The target was the Arm DNA-binding domain-containing protein from Burkholderia, possibly just one domain of it.

Target sequence: MKFDANKIRRMVQGTDEPIDGFAGLRISAGAKRRAWVYRYKSPLDGKMKQIKLGEWPVMPFSAAVTAWEEQREIRSSGLDVALNRKLERERLLEQQREAAKPPYTVKMACRE

Starting minibinder: LDEDDYAELDYYIDGLEDAFEGLMDTAAAGSSRSNRRKTREAYRYFIKQLRKVIRLLYRIRRKMLRAAQ

Co-folded model of the target and the binder:
Amino acid sequence: MKFDANKIRRMVQGTDEPIDGFAGLRISAGAKRRAWVYRYKSPLDGKMKQIKLGEWPVMPFSAAVTAWEEQREIRSSGLDVALNRKLERERLLEQQREAAKPPYTVKMACRE
Amino acid sequence: LDEDDYAELDYYIDGLEDAFEGLMDTAAAGSSRSNRRKTREAYRYFIKQLRKVIRLLYRIRRKMLRAAQ
């Protein structure tokens, strides 16, 4: 949806709506609250997650967009961290193959 | 747990708190037939939000158990 205060006031509890032009930015209606929400695919585990940015109308639309931009930037940095962990894990597994059959568990290596 | 898991849990807890406040508002409004229906609807909504929190905690528990092995 485009931002419209009257539509937000009228939202049915248990529903949420995406905001056009801002990928992952949504407005969520509860019993009493209207919350700005950021929905994204986590770079750390690849799962869809949702976090609260603030409450409308205390947090107006312009502030919600600013918070949304900040959270997207954090997740962009997390993509770099996740990629580096995958590369380091792959390097460690290659070392293990060359060093013979280690007793080292895959679960510990996969964590990194 | 990663930072995203903590933030997601905070969001679901916030939704549960909101639902509880809505339910308590119906308790304060008296015992008319119309209000009893509203209370039952608010109770169902609260339980729905609670189930969301429980499912998230179950997913987090599974993630923690997998990491511990």
């Amino acid at each position: 949806m485009k931002f419209d205060a009257n539509k937000i006031r009228r939202m049915v509890q248990g529903t949420d709506e995406p905001i056009d032009g801002f990928a992952g930015l949504r407005i969520s209606a509860g019993a009493k609250r209207r919350a700005w929400v950021y929905r994204y695919k986590s770079p750390l585990d690849g799962k869809m997650k949702q976090i609260k940015l603030g409450e409308w109308p205390v947090m107006p639309f312009s502030a919600a967009v600013t918070a949304w931009e900040e959270q997207r930037e954090i997740r962009s940095s997390g993509l770099d961290v996740a990629l580096n962990r995958k590369l380091e894990r792959e390097r460690l597994l290659e070392q293990q193959r060359e060093a013979a059959k280690p007793p080292y568990t895959v679960k510990m290596a996969c964590r990194e | 747990l990663d930072e995203d898991d903590y933030a997601e849990l905070d969001y679901y807890i916030d939704g549960l708190e909101d639902a509880f406040e809505g339910l308590m508002d119906t308790a304060a409004a008296g015992s008319s037939r119309s209000n009893r229906r509203k209370t039952r609807e608010a109770y169902r909504y609260f339980i729905k939000q609670l189930r969301k929190v429980i499912r998230l905690l179950y997913r987090i528990r599974r993630k923690m158990l997998r990491a511990a092995q």

All structures and binding outcomes described here were computed, not measured.

## Variant 1

Glu8Asp, in the binder's first helix, scored above the starting design and became the parent. Glu8 had rested against target Lys49. The shorter Asp8 kept that contact and added hydrogen bonding to the backbone of target Gln50, which binder Tyr12 now also hydrogen-bonded. A closer fit along this strand probably outweighed binder Tyr11 losing its contacts with target Ser28 and Lys52.

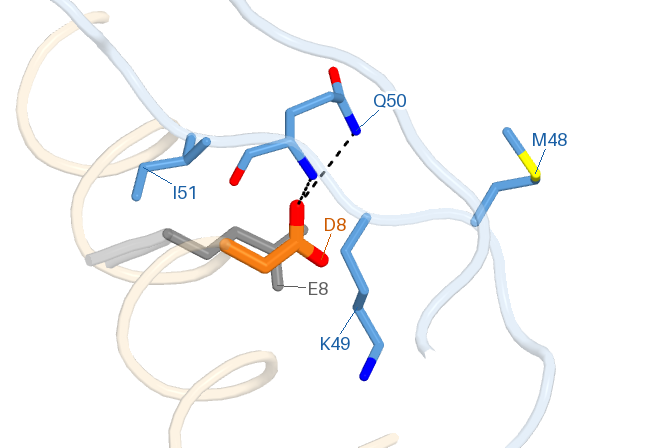
Glu8Asp, with the old side chain gray, the new one orange, and target Met48, Lys49, Gln50 and Ile51 blue. Dashes in these pictures mark polar contacts in a single prediction; the discussion ignores those that don't recur across predictions.

## Variant 2

Tyr12Lys scored level with the parent and was not kept. Lysine gave up the tyrosine's hydrogen bond to target Gln50, and binder Tyr45 lost contact with target Ala31. Binder Tyr11 regained its hydrogen bond to target Ser28, perhaps balancing these losses.

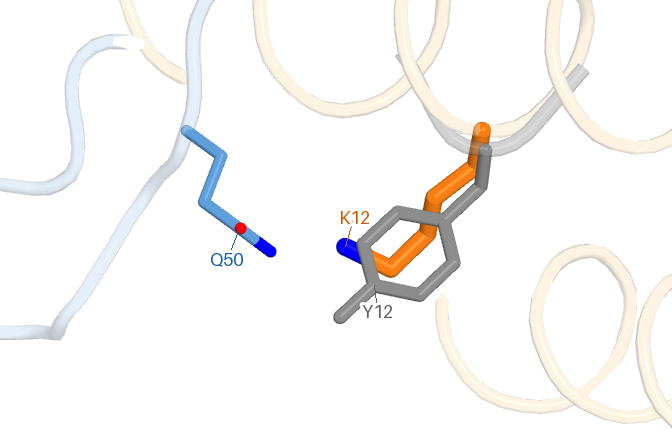
Tyr12Lys beside target Gln50.

## Variant 3

Arg59Tyr, in the second helix, gave a better predicted binder and was carried forward. Arginine had only grazed target Met48 and Lys49, whereas tyrosine hydrogen-bonded to target Asp45 and lay against target Lys47. Binder Asp4 also gained contact with target Lys49. A neutral ring plausibly suited this lysine-rich patch better than another positive charge.

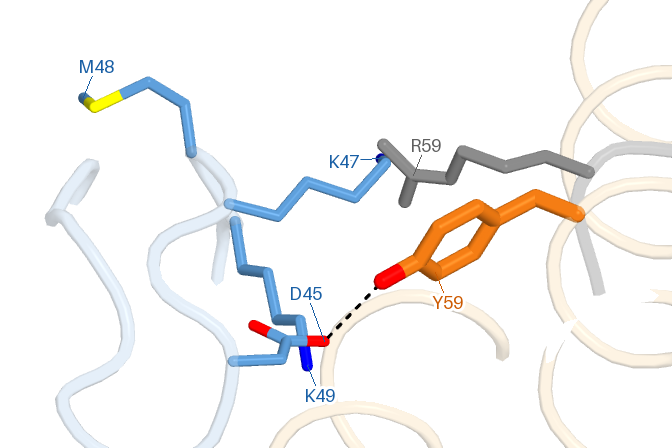
Arg59Tyr with target Asp45, Lys47, Met48 and Lys49.

## Variant 4

Ala7Gly + Glu21Arg was predicted to be harmless but no help, so the parent stayed. Glycine lost most of alanine's contact with target Ile51, and the charge reversal at position 21 removed a salt bridge to target Arg33. Binder Asp14 also lost a backbone hydrogen bond with that arginine. These contacts appeared dispensable, although the edits could have offset each other.

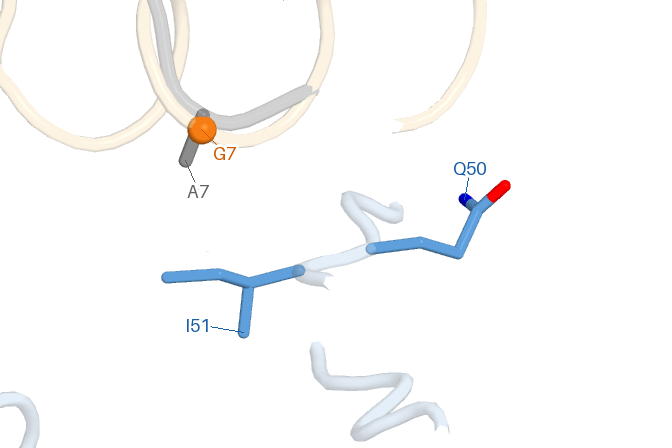
Ala7Gly near target Gln50 and Ile51.

## Variant 5

Ala19Leu scored far below the parent and was dropped. Ala19, in the first helix, had just brushed target Ala31, and with leucine the binder could not be placed reliably on the target. There may have been too little room for a larger side chain, a limit that can apply even where contact is light.

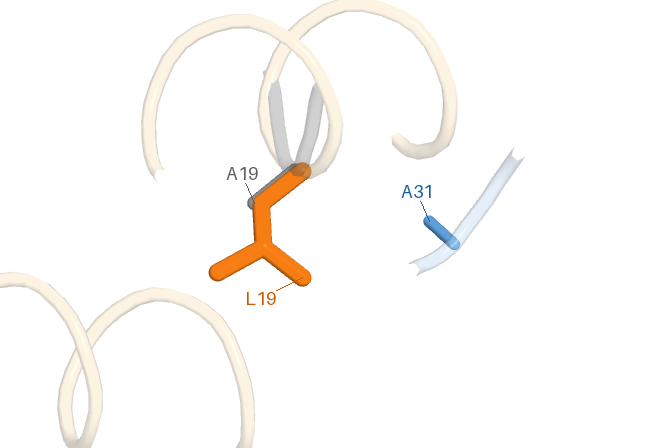
Ala19Leu overlaid on the parent's pose, near target Ala31.

## Variant 6

Glu3Ala + Ala7Gly + Lys38Arg was predicted to be helpful, and all three edits entered the parent. Binder positions 3 and 38 had no lasting target contact before or after, and Gly7 again loosened contact with target Ile51. Target Lys49 lost a salt bridge to binder Asp2 and its contact with binder Asp4. The contacts did not explain the gain, and no single edit could be credited.

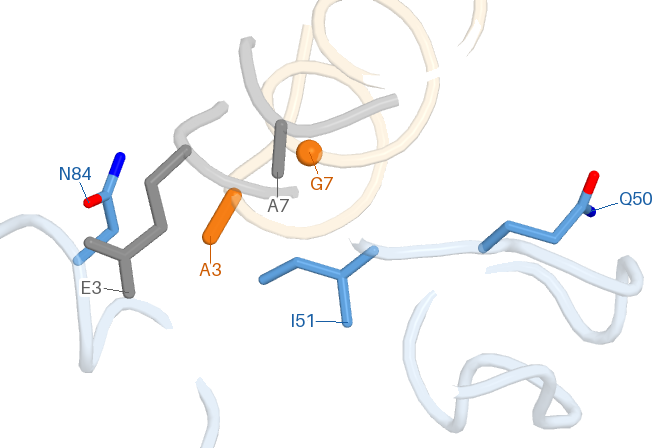
Ala7Gly and Glu3Ala with target Gln50, Ile51 and Asn84.

## Variant 7

Leu1Phe + Glu17Ile made a far poorer predicted binder and was discarded. Binder Leu1 had made no consistent target contact, and Glu17 had only skimmed target Arg33. The variant had no dependable binding position, and such sparse original contacts left the cause unclear.

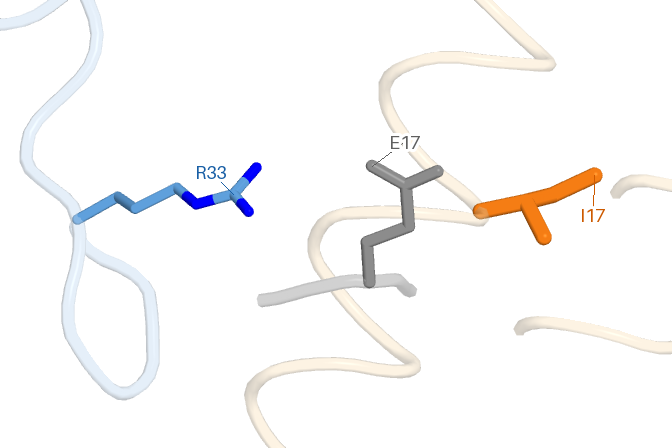
Glu17Ile superimposed on the parent's pose, beside target Arg33.

## Variant 8

Asp4Asn + Asp18Ile was predicted to be very harmful and was not kept. Binder Asp4 had hydrogen-bonded to target Tyr40 and Ser42 and formed a salt bridge with target Arg75. Binder Asp18 had hydrogen-bonded to the backbone of the target loop at Ala31, Lys32 and Arg33. No trustworthy complex emerged for the variant. Asparagine lacks the charge and isoleucine's side chain cannot hydrogen-bond, so either edit could have removed an anchor.

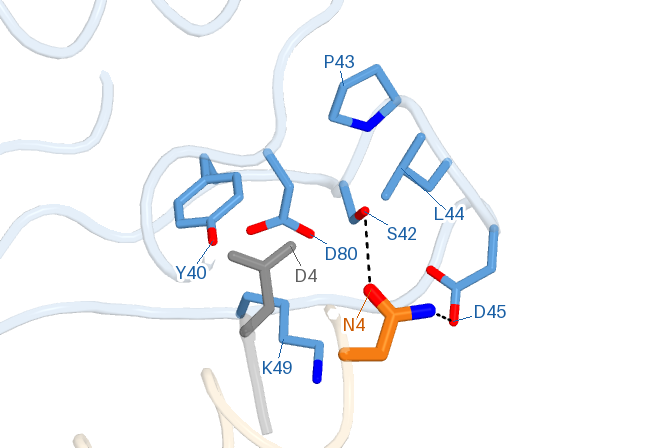
Asp4Asn with target residues including Tyr40, Ser42 and Lys49.

## Variant 9

Asp2Ile, in the binder's opening loop, scored below the parent and was set aside. Aspartate had touched target Leu44 while sitting near the like-charged target Asp45. Isoleucine contacted both without that repulsion, and binder Asp4 regained contact with target Lys49. These seemingly favorable changes did not account for the decline.

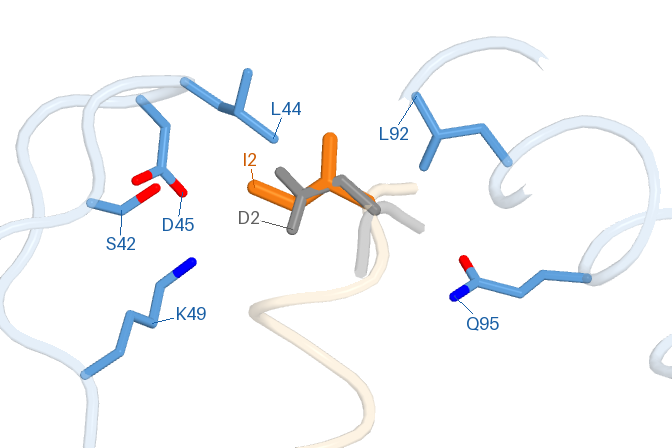
Asp2Ile, with the parent laid onto the variant's pose, among target residues including Leu44, Asp45 and Lys49.

## Variant 10

Tyr12Lys + Leu65Arg scored above the parent and replaced it. Position 12 lost its hydrogen bond to target Gln50, and neither new residue held a lasting target contact. Binder Tyr11, however, recovered its hydrogen bond to target Ser28 and its contact with target Lys52. Tyr12Lys alone had been neutral in an earlier parent, so the gain may have depended on Arg65 or on the combination of edits now present.

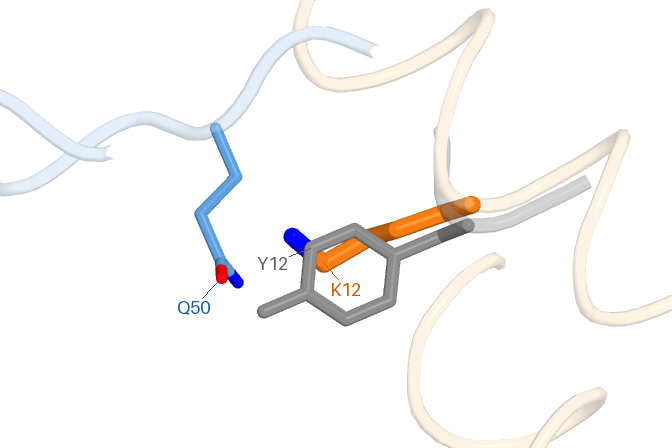
Tyr12Lys shown with target Gln50.

## Variant 11

With Asp18Leu, the design became a much poorer predicted binder, and the parent stood. Asp18 had nestled against the target loop from Gly30 to Arg33, hydrogen-bonding to its backbone and pairing with the charge of Arg33. Leucine has a similar shape but can do neither, and its placement on the target was uncertain. This lone edit suggested that the loop needed a polar partner, and that losing Asp18 could have sufficed to explain variant 8.

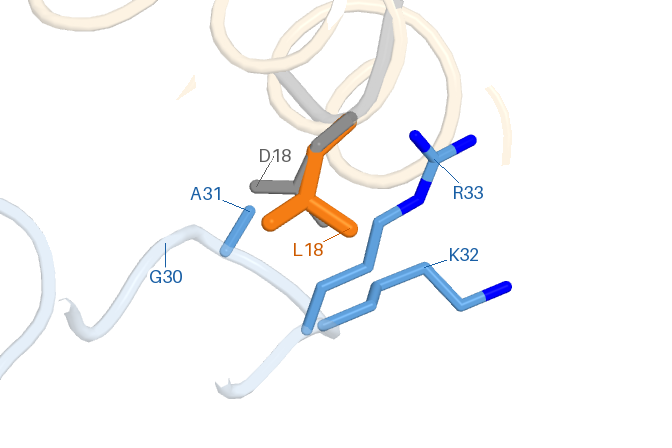
Asp18Leu laid onto the parent's pose, with target Gly30, Ala31, Lys32 and Arg33.

## Variant 12

Asp4Tyr + Asp8Trp + Asp25Glu scored far below the parent and was rejected. In the parent, Asp4 had engaged target Tyr40, Ser42 and Arg75, Asp8 had bonded to the backbone of target Gln50, and Asp25 had paired with target Lys32. The variant yielded no reliable arrangement. Replacing two small acids with bulky rings seemed a likelier cause than lengthening the third, but the edits were not separated.

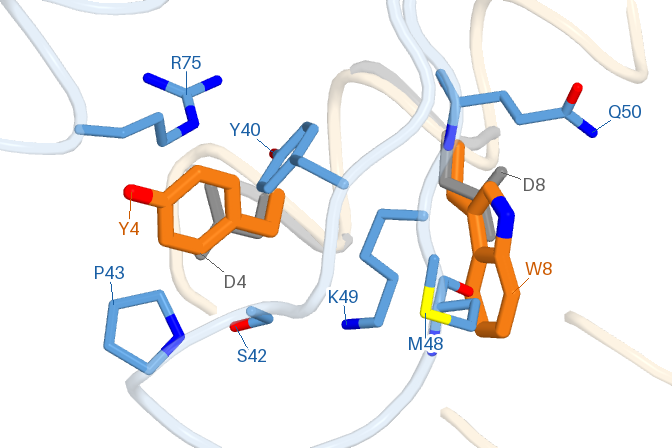
Asp4Tyr and Asp8Trp overlaid on the parent's pose, with target residues including Tyr40, Ser42, Gln50 and Arg75.

## Variant 13

Tyr11Trp + Glu17Leu was predicted to be strongly harmful and went no further. Tryptophan still lay against target Val37, Gln50 and Lys52 and reached Ala35, but it lost contact with target Ile51 and touched Ser28 without tyrosine's hydrogen bond. Leu17 lost glutamate's faint contact with target Arg33. A poorer ring fit was plausible, yet both variants that made position 17 hydrophobic fared badly, so tryptophan could not be singled out.

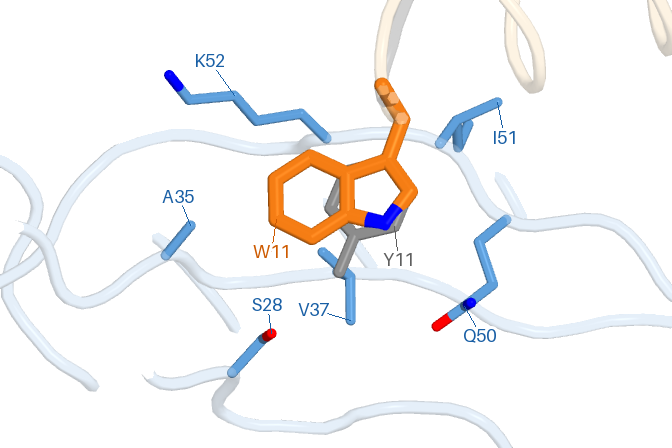
Tyr11Trp with target Ser28, Ala35, Val37, Gln50, Ile51 and Lys52.

## Variant 14

Asp2Glu + Glu21Met + Tyr59Phe gave a poorer predicted binder and was not adopted. Glu2 touched target Leu44 and Asp45, still placing like charges together. Met21 lost the salt bridge to target Arg33, while Phe59 stayed against target Lys47 but lacked the hydroxyl that had bonded to Asp45. Binder Asp4 also switched its salt bridge from target Arg75 to Lys49. Several lost polar contacts may have added up.

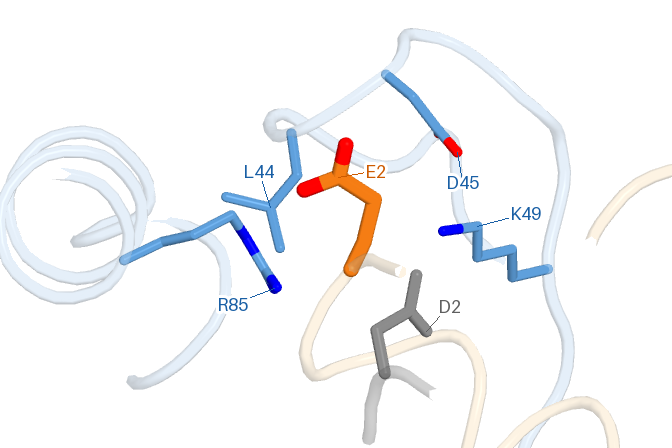
Asp2Glu with target Leu44, Asp45, Lys49 and Arg85.

## Variant 15

Ala27Ile + Ser34Arg + Glu41Gln scored about the same as the parent, which was retained. Binder positions 27 and 34 made no stable target contact, and position 41 only grazed target Gln13 with either side chain. The result was consistent with an unchanged interface.

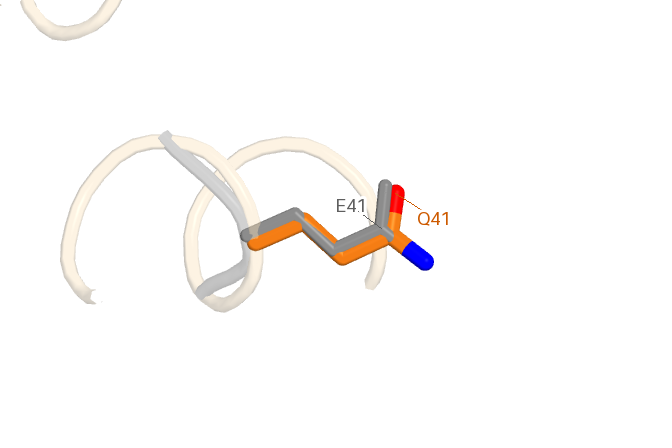
Glu41Gln, with no target residue near enough to draw.

## Variant 16

Asp2Ser + Ala19Val + Tyr45Asp scored far below the parent and was dropped. Binder Asp2 had touched target Leu44, Ala19 had lain near target Ala31, and Tyr45 had rested on target Gln13 and Gly14. No convincing bound position was found. Crowding at position 19 would fit the Ala19Leu result, although either other edit could have contributed.

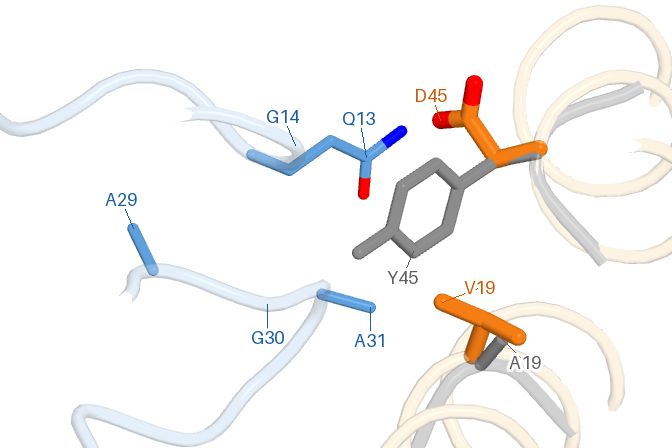
Tyr45Asp and Ala19Val placed on the parent's pose, with target Gln13, Gly14 and Ala29 to Ala31.

## The final design

The best design was variant 10, a far better predicted binder than the start. It carried Glu3Ala + Ala7Gly + Glu8Asp + Tyr12Lys + Lys38Arg + Arg59Tyr + Leu65Arg.

Final sequence: LDADDYGDLDYKIDGLEDAFEGLMDTAAAGSSRSNRRRTREAYRYFIKQLRKVIRLLYYIRRKMRRAAQ

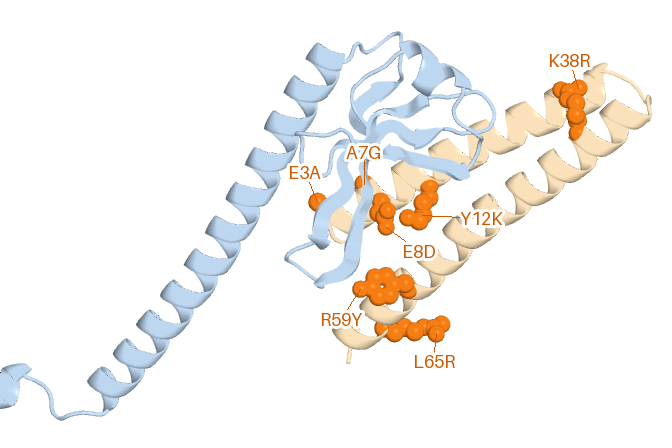
The final complex, with the target pale blue, the binder pale orange and side chains that differ from the start as orange spheres.

The predictions favored an acidic face on the binder's first helix, built around short side chains: Asp4 at target Tyr40, Ser42 and Arg75, Asp8 at the backbone of target Gln50, and Asp18 at the target loop from Ala31 to Arg33. Single edits supported Asp8 and Asp18 most directly. Binder Asp5, Asp14, Glu21 and Asp25 added salt bridges to the target's basic residues. Tyrosine, offering both a ring and a hydroxyl, was favored at position 59 beside target Asp45 and Lys47, and less certainly at position 11 across the target's strands.

The predictions argued against a hydrophobic residue at binder position 18, a larger one at 19, and isoleucine at 2. Combined edits also cautioned, more tentatively, against bulky rings at 4 and 8, tryptophan at 11, hydrophobic residues at 17 and aspartate at 45.